# Shaping a nanobody against a DUF4911 domain-containing protein

The nanobody covers a mixed surface on its target, a DUF4911 domain-containing protein: one face of a helix, the neighbouring strands and a few loop residues. Greasy and charged side chains lie close together here.

Target: MQRPPVKYIVQIGDRYLSELIYYWLYYDKPCSLLYQSPQTEGVTAVKLVVDSDRAAEFLFRVKEKTGCKLYKVE

Starting nanobody: DVQLVESGGGLVQPGGSLRLSCAASGFTFSTYSMGWFRQAPGKEREFIGAIDLDGSSTWYAYSEKGRFTISRDNSKNTLYLQMNSLRPEDTAVYYCAAQDVNPNDINSDLYWGQGTLVTVSS

Computed backbone of the complex, before any changes:
Amino acid sequence: MQRPPVKYIVQIGDRYLSELIYYWLYYDKPCSLLYQSPQTEGVTAVKLVVDSDRAAEFLFRVKEKTGCKLYKVE
Amino acid sequence: DVQLVESGGGLVQPGGSLRLSCAASGFTFSTYSMGWFRQAPGKEREFIGAIDLDGSSTWYAYSEKGRFTISRDNSKNTLYLQMNSLRPEDTAVYYCAAQDVNPNDINSDLYWGQGTLVTVSS
């Protein structure tokens, strides 16, 4: 029962990077975090792939806790 | 204004089934990834599952173990949760959530409904 992966760019304020990493570890590394160069000062972009239930949950939790912006890509 | 309104909650016996709806308005529903959450008294809000903007991918929390099915009808701006084999531990307020994933929209919050109560009791 394979589903196509869904790719996102997460734009998150640098002050929230510790929370991103905290929840990533809490959910047992649910996806790869492909660090992008800073888009603007104080904001980091991370590319990730949602191909598991834990990755989907992680994304909602991070959005809730940090207010990050999400863009679906591809 | 964004509005999410859950409905379909109520009292149901263990082993029963219930279908929840989440009616959305005030935004372009088809560009949002949708999720279901629940919160039982004294517990943290718990993720149930999510569905991609076109319904092509769905994800479920491991704890529901295949009893729940998420679907959406973009023509009716409605998200659904089909719950089967209900147990007393499923008693909670159920919330829908919406997150914008449109690449042309650079600023969006996570939106929540007000919730609908599901009580499973013998």

Numbering runs sequentially along each chain and follows no antibody scheme. All structures and outcomes here are computed, and none has been confirmed by experiment.

At the outset, the binder's framework and CDR3 lie against the helix bearing target F60, while CDR2 and CDR3 reach the strands around target V6 and K72. Each round mutates the working design, the best binder so far, and is compared with it.

## 1. Q99→F and N107→S

With Q99→F and N107→S, the modelled interface deteriorates sharply. In CDR3, Q99 rests against target F60, K63 and L70, whereas N107 has no stable partner. The variant cannot be placed reliably. A phenyl ring may be too bulky here, though neither mutation is tested alone.

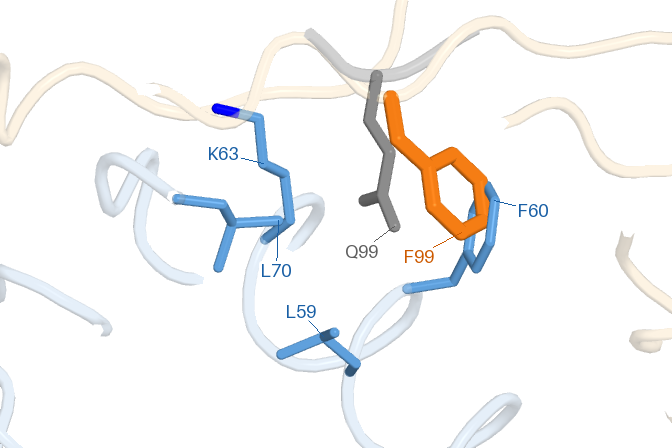
Q99→F overlaid on the earlier pose near target L59, F60, K63 and L70, with the old side chain gray, the new one orange and the target blue. Dashes in these pictures mark polar contacts in a single prediction; the text follows the consensus of the predictions, so the two can differ.

## 2. D52→P and V101→I

The pair D52→P and V101→I ranks far worse. CDR2's D52 forms a salt bridge with target K72, and CDR3's V101 lies against target Y8 and K72, sharing a backbone hydrogen bond with the latter. No dependable pose emerges. The lost charge, proline's rigidity or isoleucine's extra bulk could each be responsible.

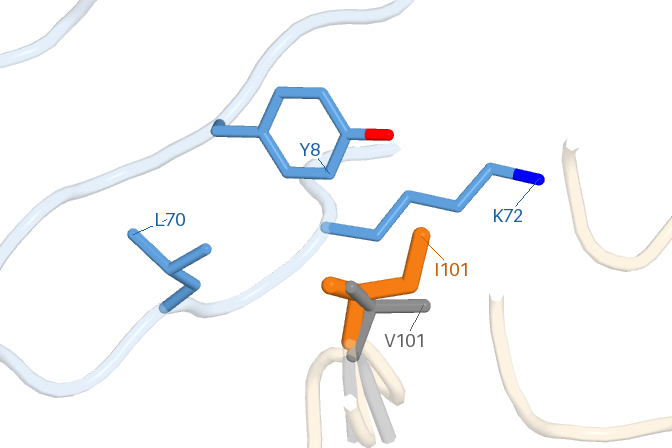
V101→I beside target Y8, L70 and K72.

## 3. S33→L

S33→L is predicted to be beneficial. This CDR1 serine only grazes target Y8 and F60, while leucine settles against F60. Covering an aromatic ring with a larger hydrocarbon probably outweighs binder W59's lost contact with target S52. L33 joins the working design.

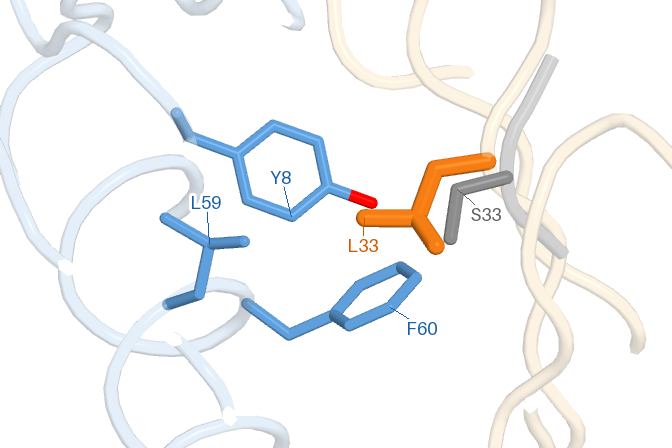
S33→L with target Y8, L59 and F60.

## 4. S56→L and N102→E

Together, S56→L and N102→E leave the ranking about level. CDR2 position 56 finds no lasting partner either way, and CDR3 position 102 goes from brushing target Y71 to brushing L70 and Y71. Both seem peripheral, and neither mutation is kept.

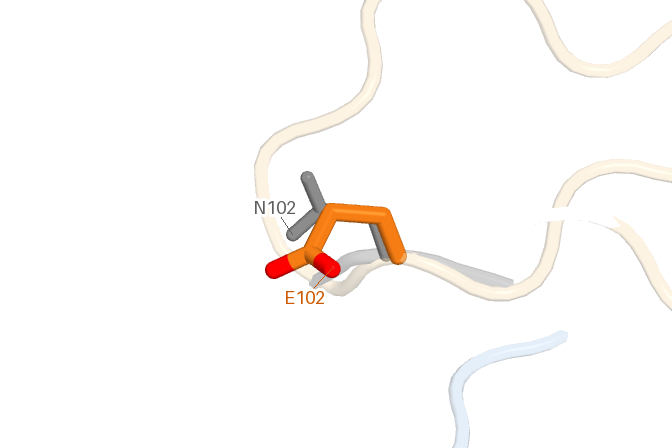
N102→E, with no target residue near enough to draw.

## 5. T58→K and V101→R

Combining T58→K with V101→R is predicted to be strongly deleterious. The backbone of CDR2's T58 hydrogen-bonds to target R3, and V101 nestles among target Y8, L70, Y71 and K72. The variant has no trustworthy pose. A long cation plausibly fits poorly in valine's compact site, next to a target lysine.

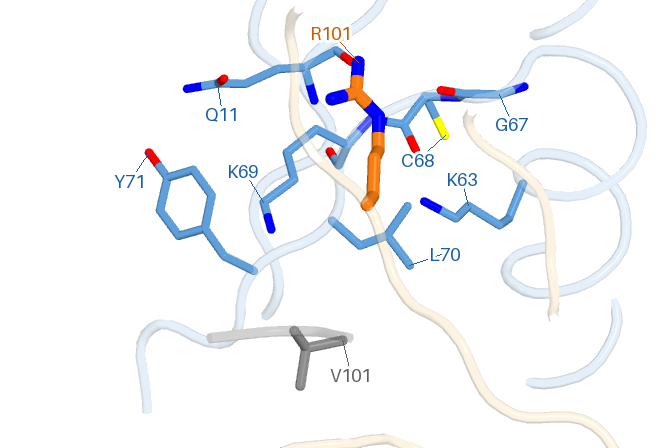
V101→R overlaid on the earlier pose, with target Q11, K63 and G67 through Y71.

## 6. T58→K

Alone, T58→K is predicted to be neutral. The hydrogen bond to target R3 survives, as one made through the backbone can, and nearby contacts shift a little. This points to V101→R as the problem in round 5. The working design retains threonine.

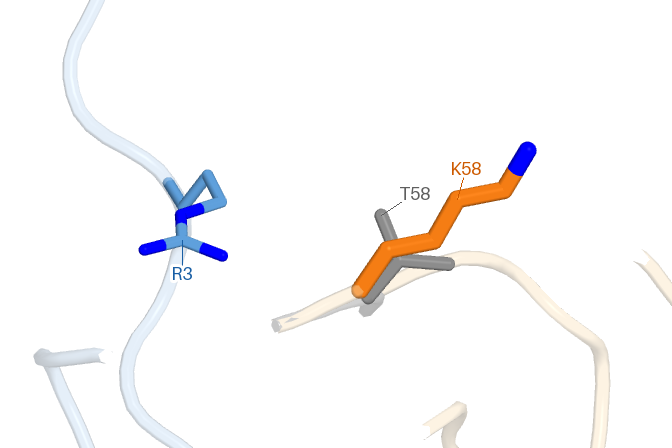
T58→K next to target R3.

## 7. L53→D and D105→N

After L53→D and D105→N, the modelled interface improves. In CDR2, L53 simply leans on target K72, but aspartate forms a salt bridge with it, and binder D54 now does too. In CDR3, previously unengaged position 105 gains a backbone hydrogen bond to target K69. Either gain could explain the result, and both mutations are carried forward.

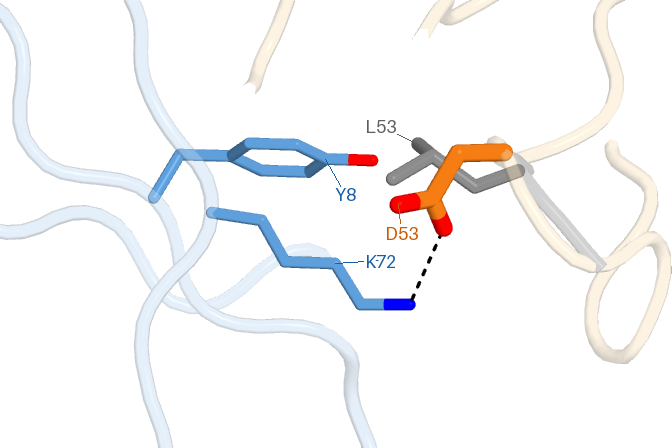
Binder L53→D beside target Y8 and K72.

## 8. D53→L and V101→R

A variant carrying D53→L and V101→R ranks far worse. It removes an aspartate paired with target K72 and replaces the valine beside target Y8 and L70, leaving the pose uncertain. Earlier working designs dock with L53, so arginine is the likelier cause.

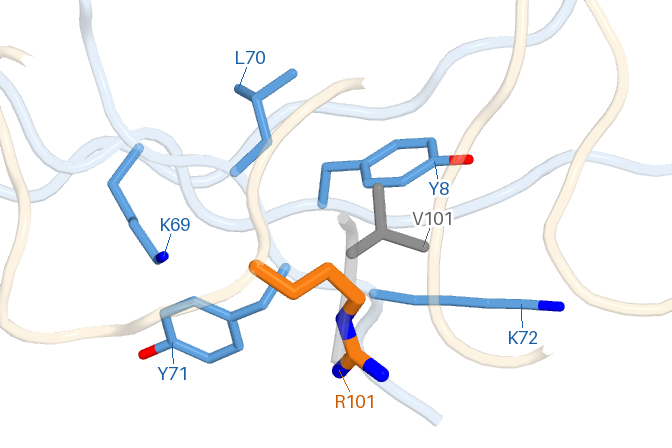
V101→R among target Y8, K69, L70, Y71 and K72.

## 9. D54→S

D54→S leaves the ranking essentially unchanged. Serine gives up the salt bridge to target K72, but binder D53 adds packing against that lysine and binder S57 bonds to the backbone of target P4. With acidic neighbours in CDR2, this charge appears dispensable. The mutation is not adopted.

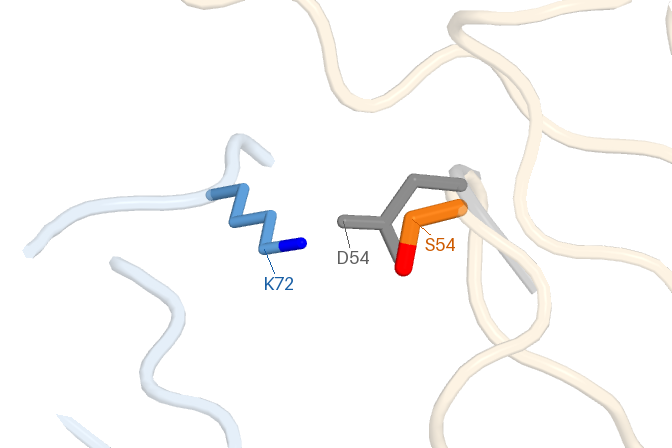
D54→S near target K72.

## 10. S56→D and I106→P

With S56→D and I106→P, the design ranks better. Position 56 still has no stable contact. In CDR3, I106 only skims target K69, whereas proline sits against target L70 and Y71 and may stiffen the loop.

Binder L33 also reaches target L59, and binder Q99 hydrogen-bonds to that residue's backbone. In exchange, Q99 leaves target L70, and binder V101 and P103 leave target Y71. The contacts suggest proline matters more, but its effect is not isolated. Both mutations are kept.

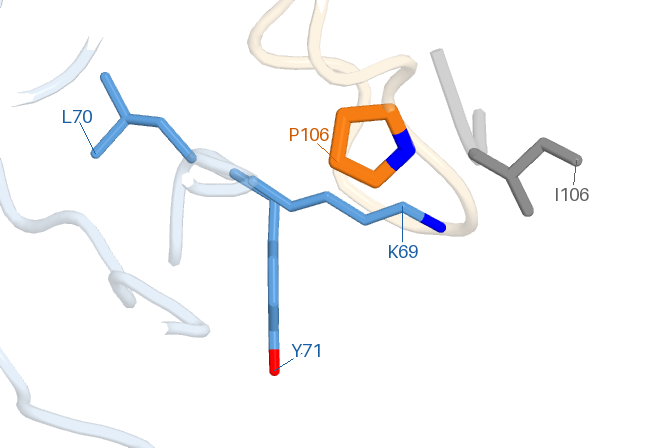
I106→P near target K69, L70 and Y71, with the old binder overlaid on the new pose.

## 11. L33→I and Q99→E

L33→I with Q99→E makes the modelled interface deteriorate severely. Isoleucine keeps target F60 but trades L59 for Y8. Glutamate gains a salt bridge to target K63 while losing the F60 contact and the bond to L59's backbone. Unlike glutamine, charged glutamate cannot donate a hydrogen bond to a carbonyl, which may explain part of the drop.

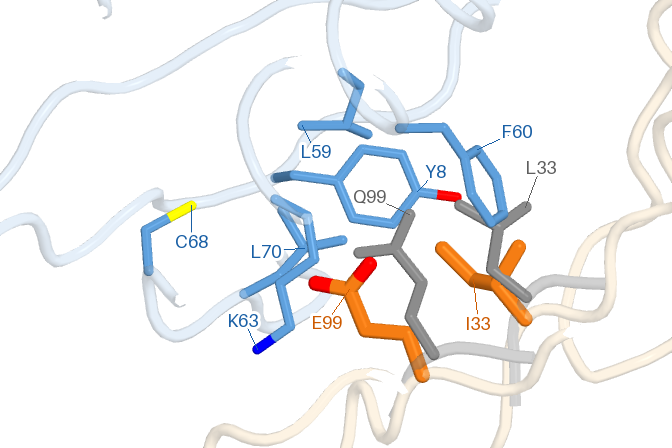
Q99→E and L33→I with target Y8, L59, F60, K63, C68 and L70.

## 12. W59→Y and S108→L

W59→Y plus S108→L is predicted to be highly deleterious. CDR2's W59 spans target R3, V6, V50, D53 and A56, and the smaller tyrosine exchanges V6 for S52. In CDR3, leucine engages target K63 and K69, which serine only brushes, while binder Q99 loses its bond to target L59. Reduced coverage or a displaced CDR3 could be responsible.

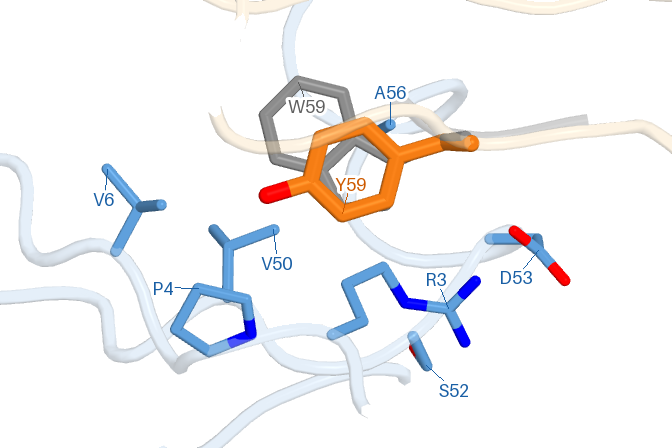
W59→Y against target R3, P4, V6, V50, S52, D53 and A56.

## 13. W59→N and Q99→V

Mutating W59→N and Q99→V gives a design that ranks worse. Asparagine hydrogen-bonds to target S52 and D53 but loses R3, V6 and V50. Valine touches target K63 and L70, giving up F60 and the L59 bond. The new polar contacts apparently fall short of replacing what is lost.

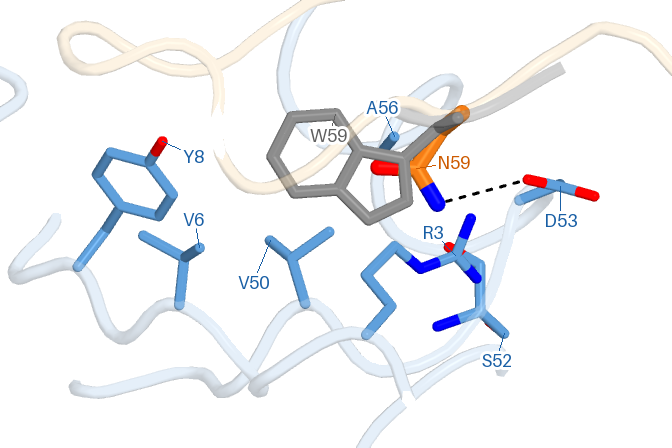
W59→N with target R3, V6, Y8, V50, S52, D53 and A56.

## 14. N102→D and L110→F

The predicted effect of N102→D with L110→F is neutral. Late in CDR3, phenylalanine covers target F60, K63 and E64 just as leucine does. D102 adds a backbone hydrogen bond to target K69, but bonds from binder Y60 and Q99 disappear. Gains and losses seem to cancel, so the working design stands.

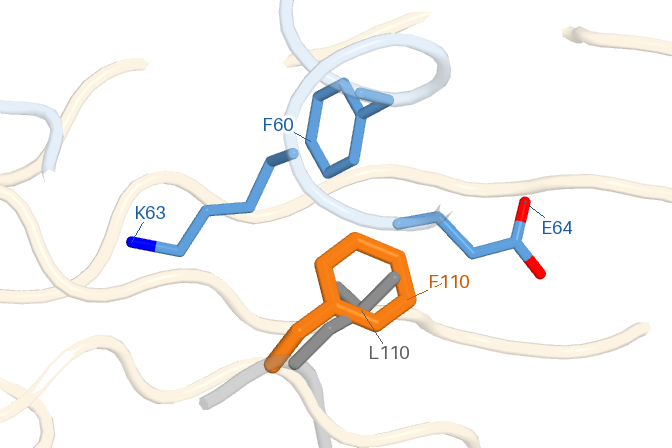
L110→F beside target F60, K63 and E64.

## 15. A98→V and S108→L

On adding A98→V and S108→L, the modelled interface deteriorates greatly. Both original CDR3 residues are small and make only glancing contact, A98 with target F60 and S108 around target K63 and K69. Larger side chains may distort the loop, but without a reliable pose the contacts cannot say.

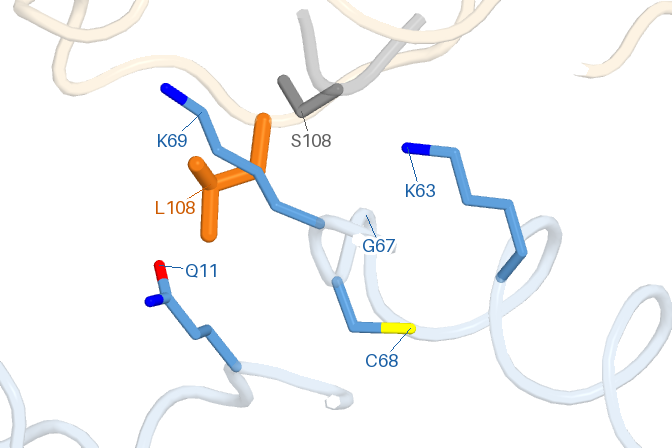
S108→L near target Q11, K63, G67, C68 and K69.

## 16. V101→R and L110→Y

V101→R paired with L110→Y ranks much worse. V101 ordinarily meets target Y8, L70 and K72, and L110 the helix, but this variant finds no convincing placement. Since position 110 accepts an aromatic ring in round 14, suspicion falls mainly on arginine.

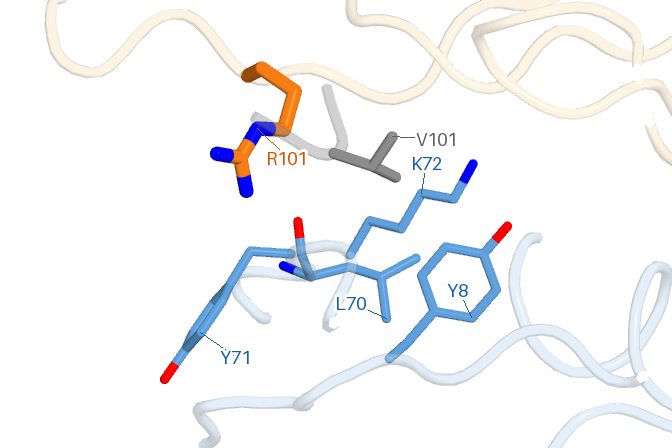
V101→R overlaid on the earlier pose, with target Y8, L70, Y71 and K72.

## 17. D53→S and V101→R

D53→S alongside V101→R is predicted to be severely deleterious. The binder loses an acid bridged to target K72 and gains a positive charge beside that lysine. Repulsion and crowding are both plausible, although the pose is too uncertain to show either.

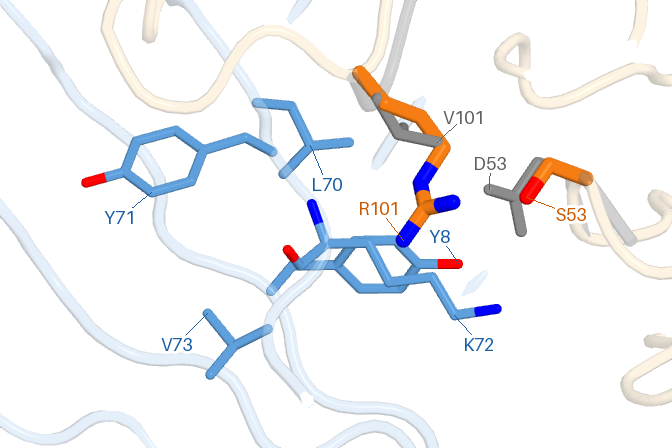
V101→R and binder D53→S overlaid on the earlier pose, with target Y8 and L70 through V73.

## 18. V101→K

With V101→K alone, the modelled interface deteriorates drastically. Valine fits against target Y8, L70 and K72 and pairs with K72's backbone, whereas the lysine variant cannot be positioned with confidence. This isolated mutation supports the inference that long, positive side chains do not suit the site. Valine stays.

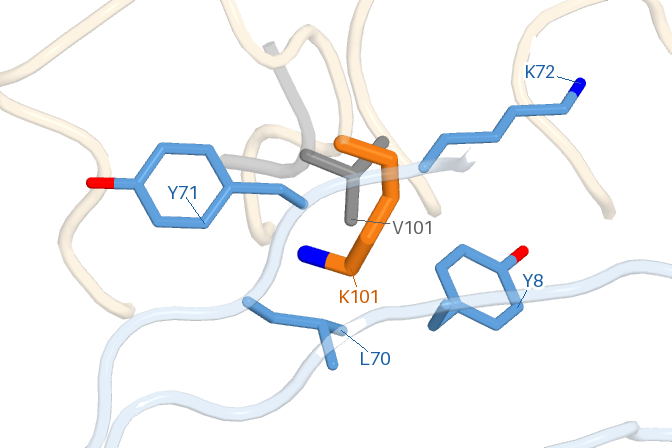
V101→K among target Y8, L70, Y71 and K72.

## What this target wants from a binder

The best design is the one from round 10. It carries S33→L, L53→D, S56→D, D105→N and I106→P, ranks far better than the start and has a confidently predicted interface.

Final nanobody: DVQLVESGGGLVQPGGSLRLSCAASGFTFSTYLMGWFRQAPGKEREFIGAIDDDGDSTWYAYSEKGRFTISRDNSKNTLYLQMNSLRPEDTAVYYCAAQDVNPNNPNSDLYWGQGTLVTVSS

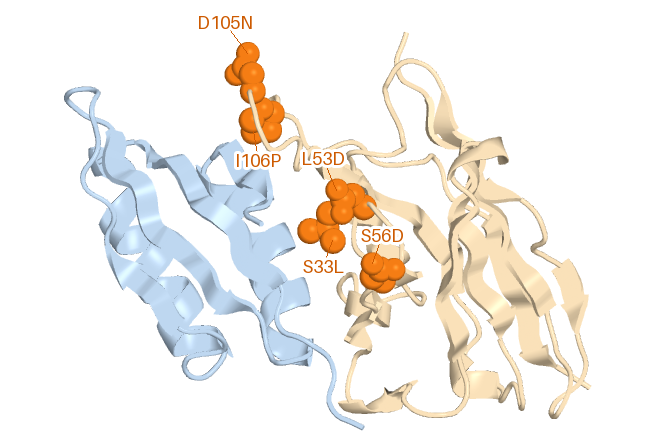
The final complex, with the target pale blue, the binder pale orange and side chains that differ from the start as orange spheres.

On the helix, the predictions favor hydrophobic cover for target F60, supplied by binder L33, F37, A97 and L110, with F47 nearby. They also favor glutamine at 99, which can hydrogen-bond to the backbone of target L59, and a broad tryptophan at binder position 59 bridging helix and strands.

Along the strands, they favor a compact valine at 101, backbone-paired with target K72, and CDR2 acids at 52 and 53 facing that lysine, while the acid at 54 appears optional. A polar N105 by target K69 and a proline at 106 against target L70 and Y71 each belong to a beneficial pair.

The clearest thing to avoid is lysine or arginine at 101. Replacing binder W59 or Q99, or putting leaucine at 108, also ranks worse each time, although those mutations always come with another.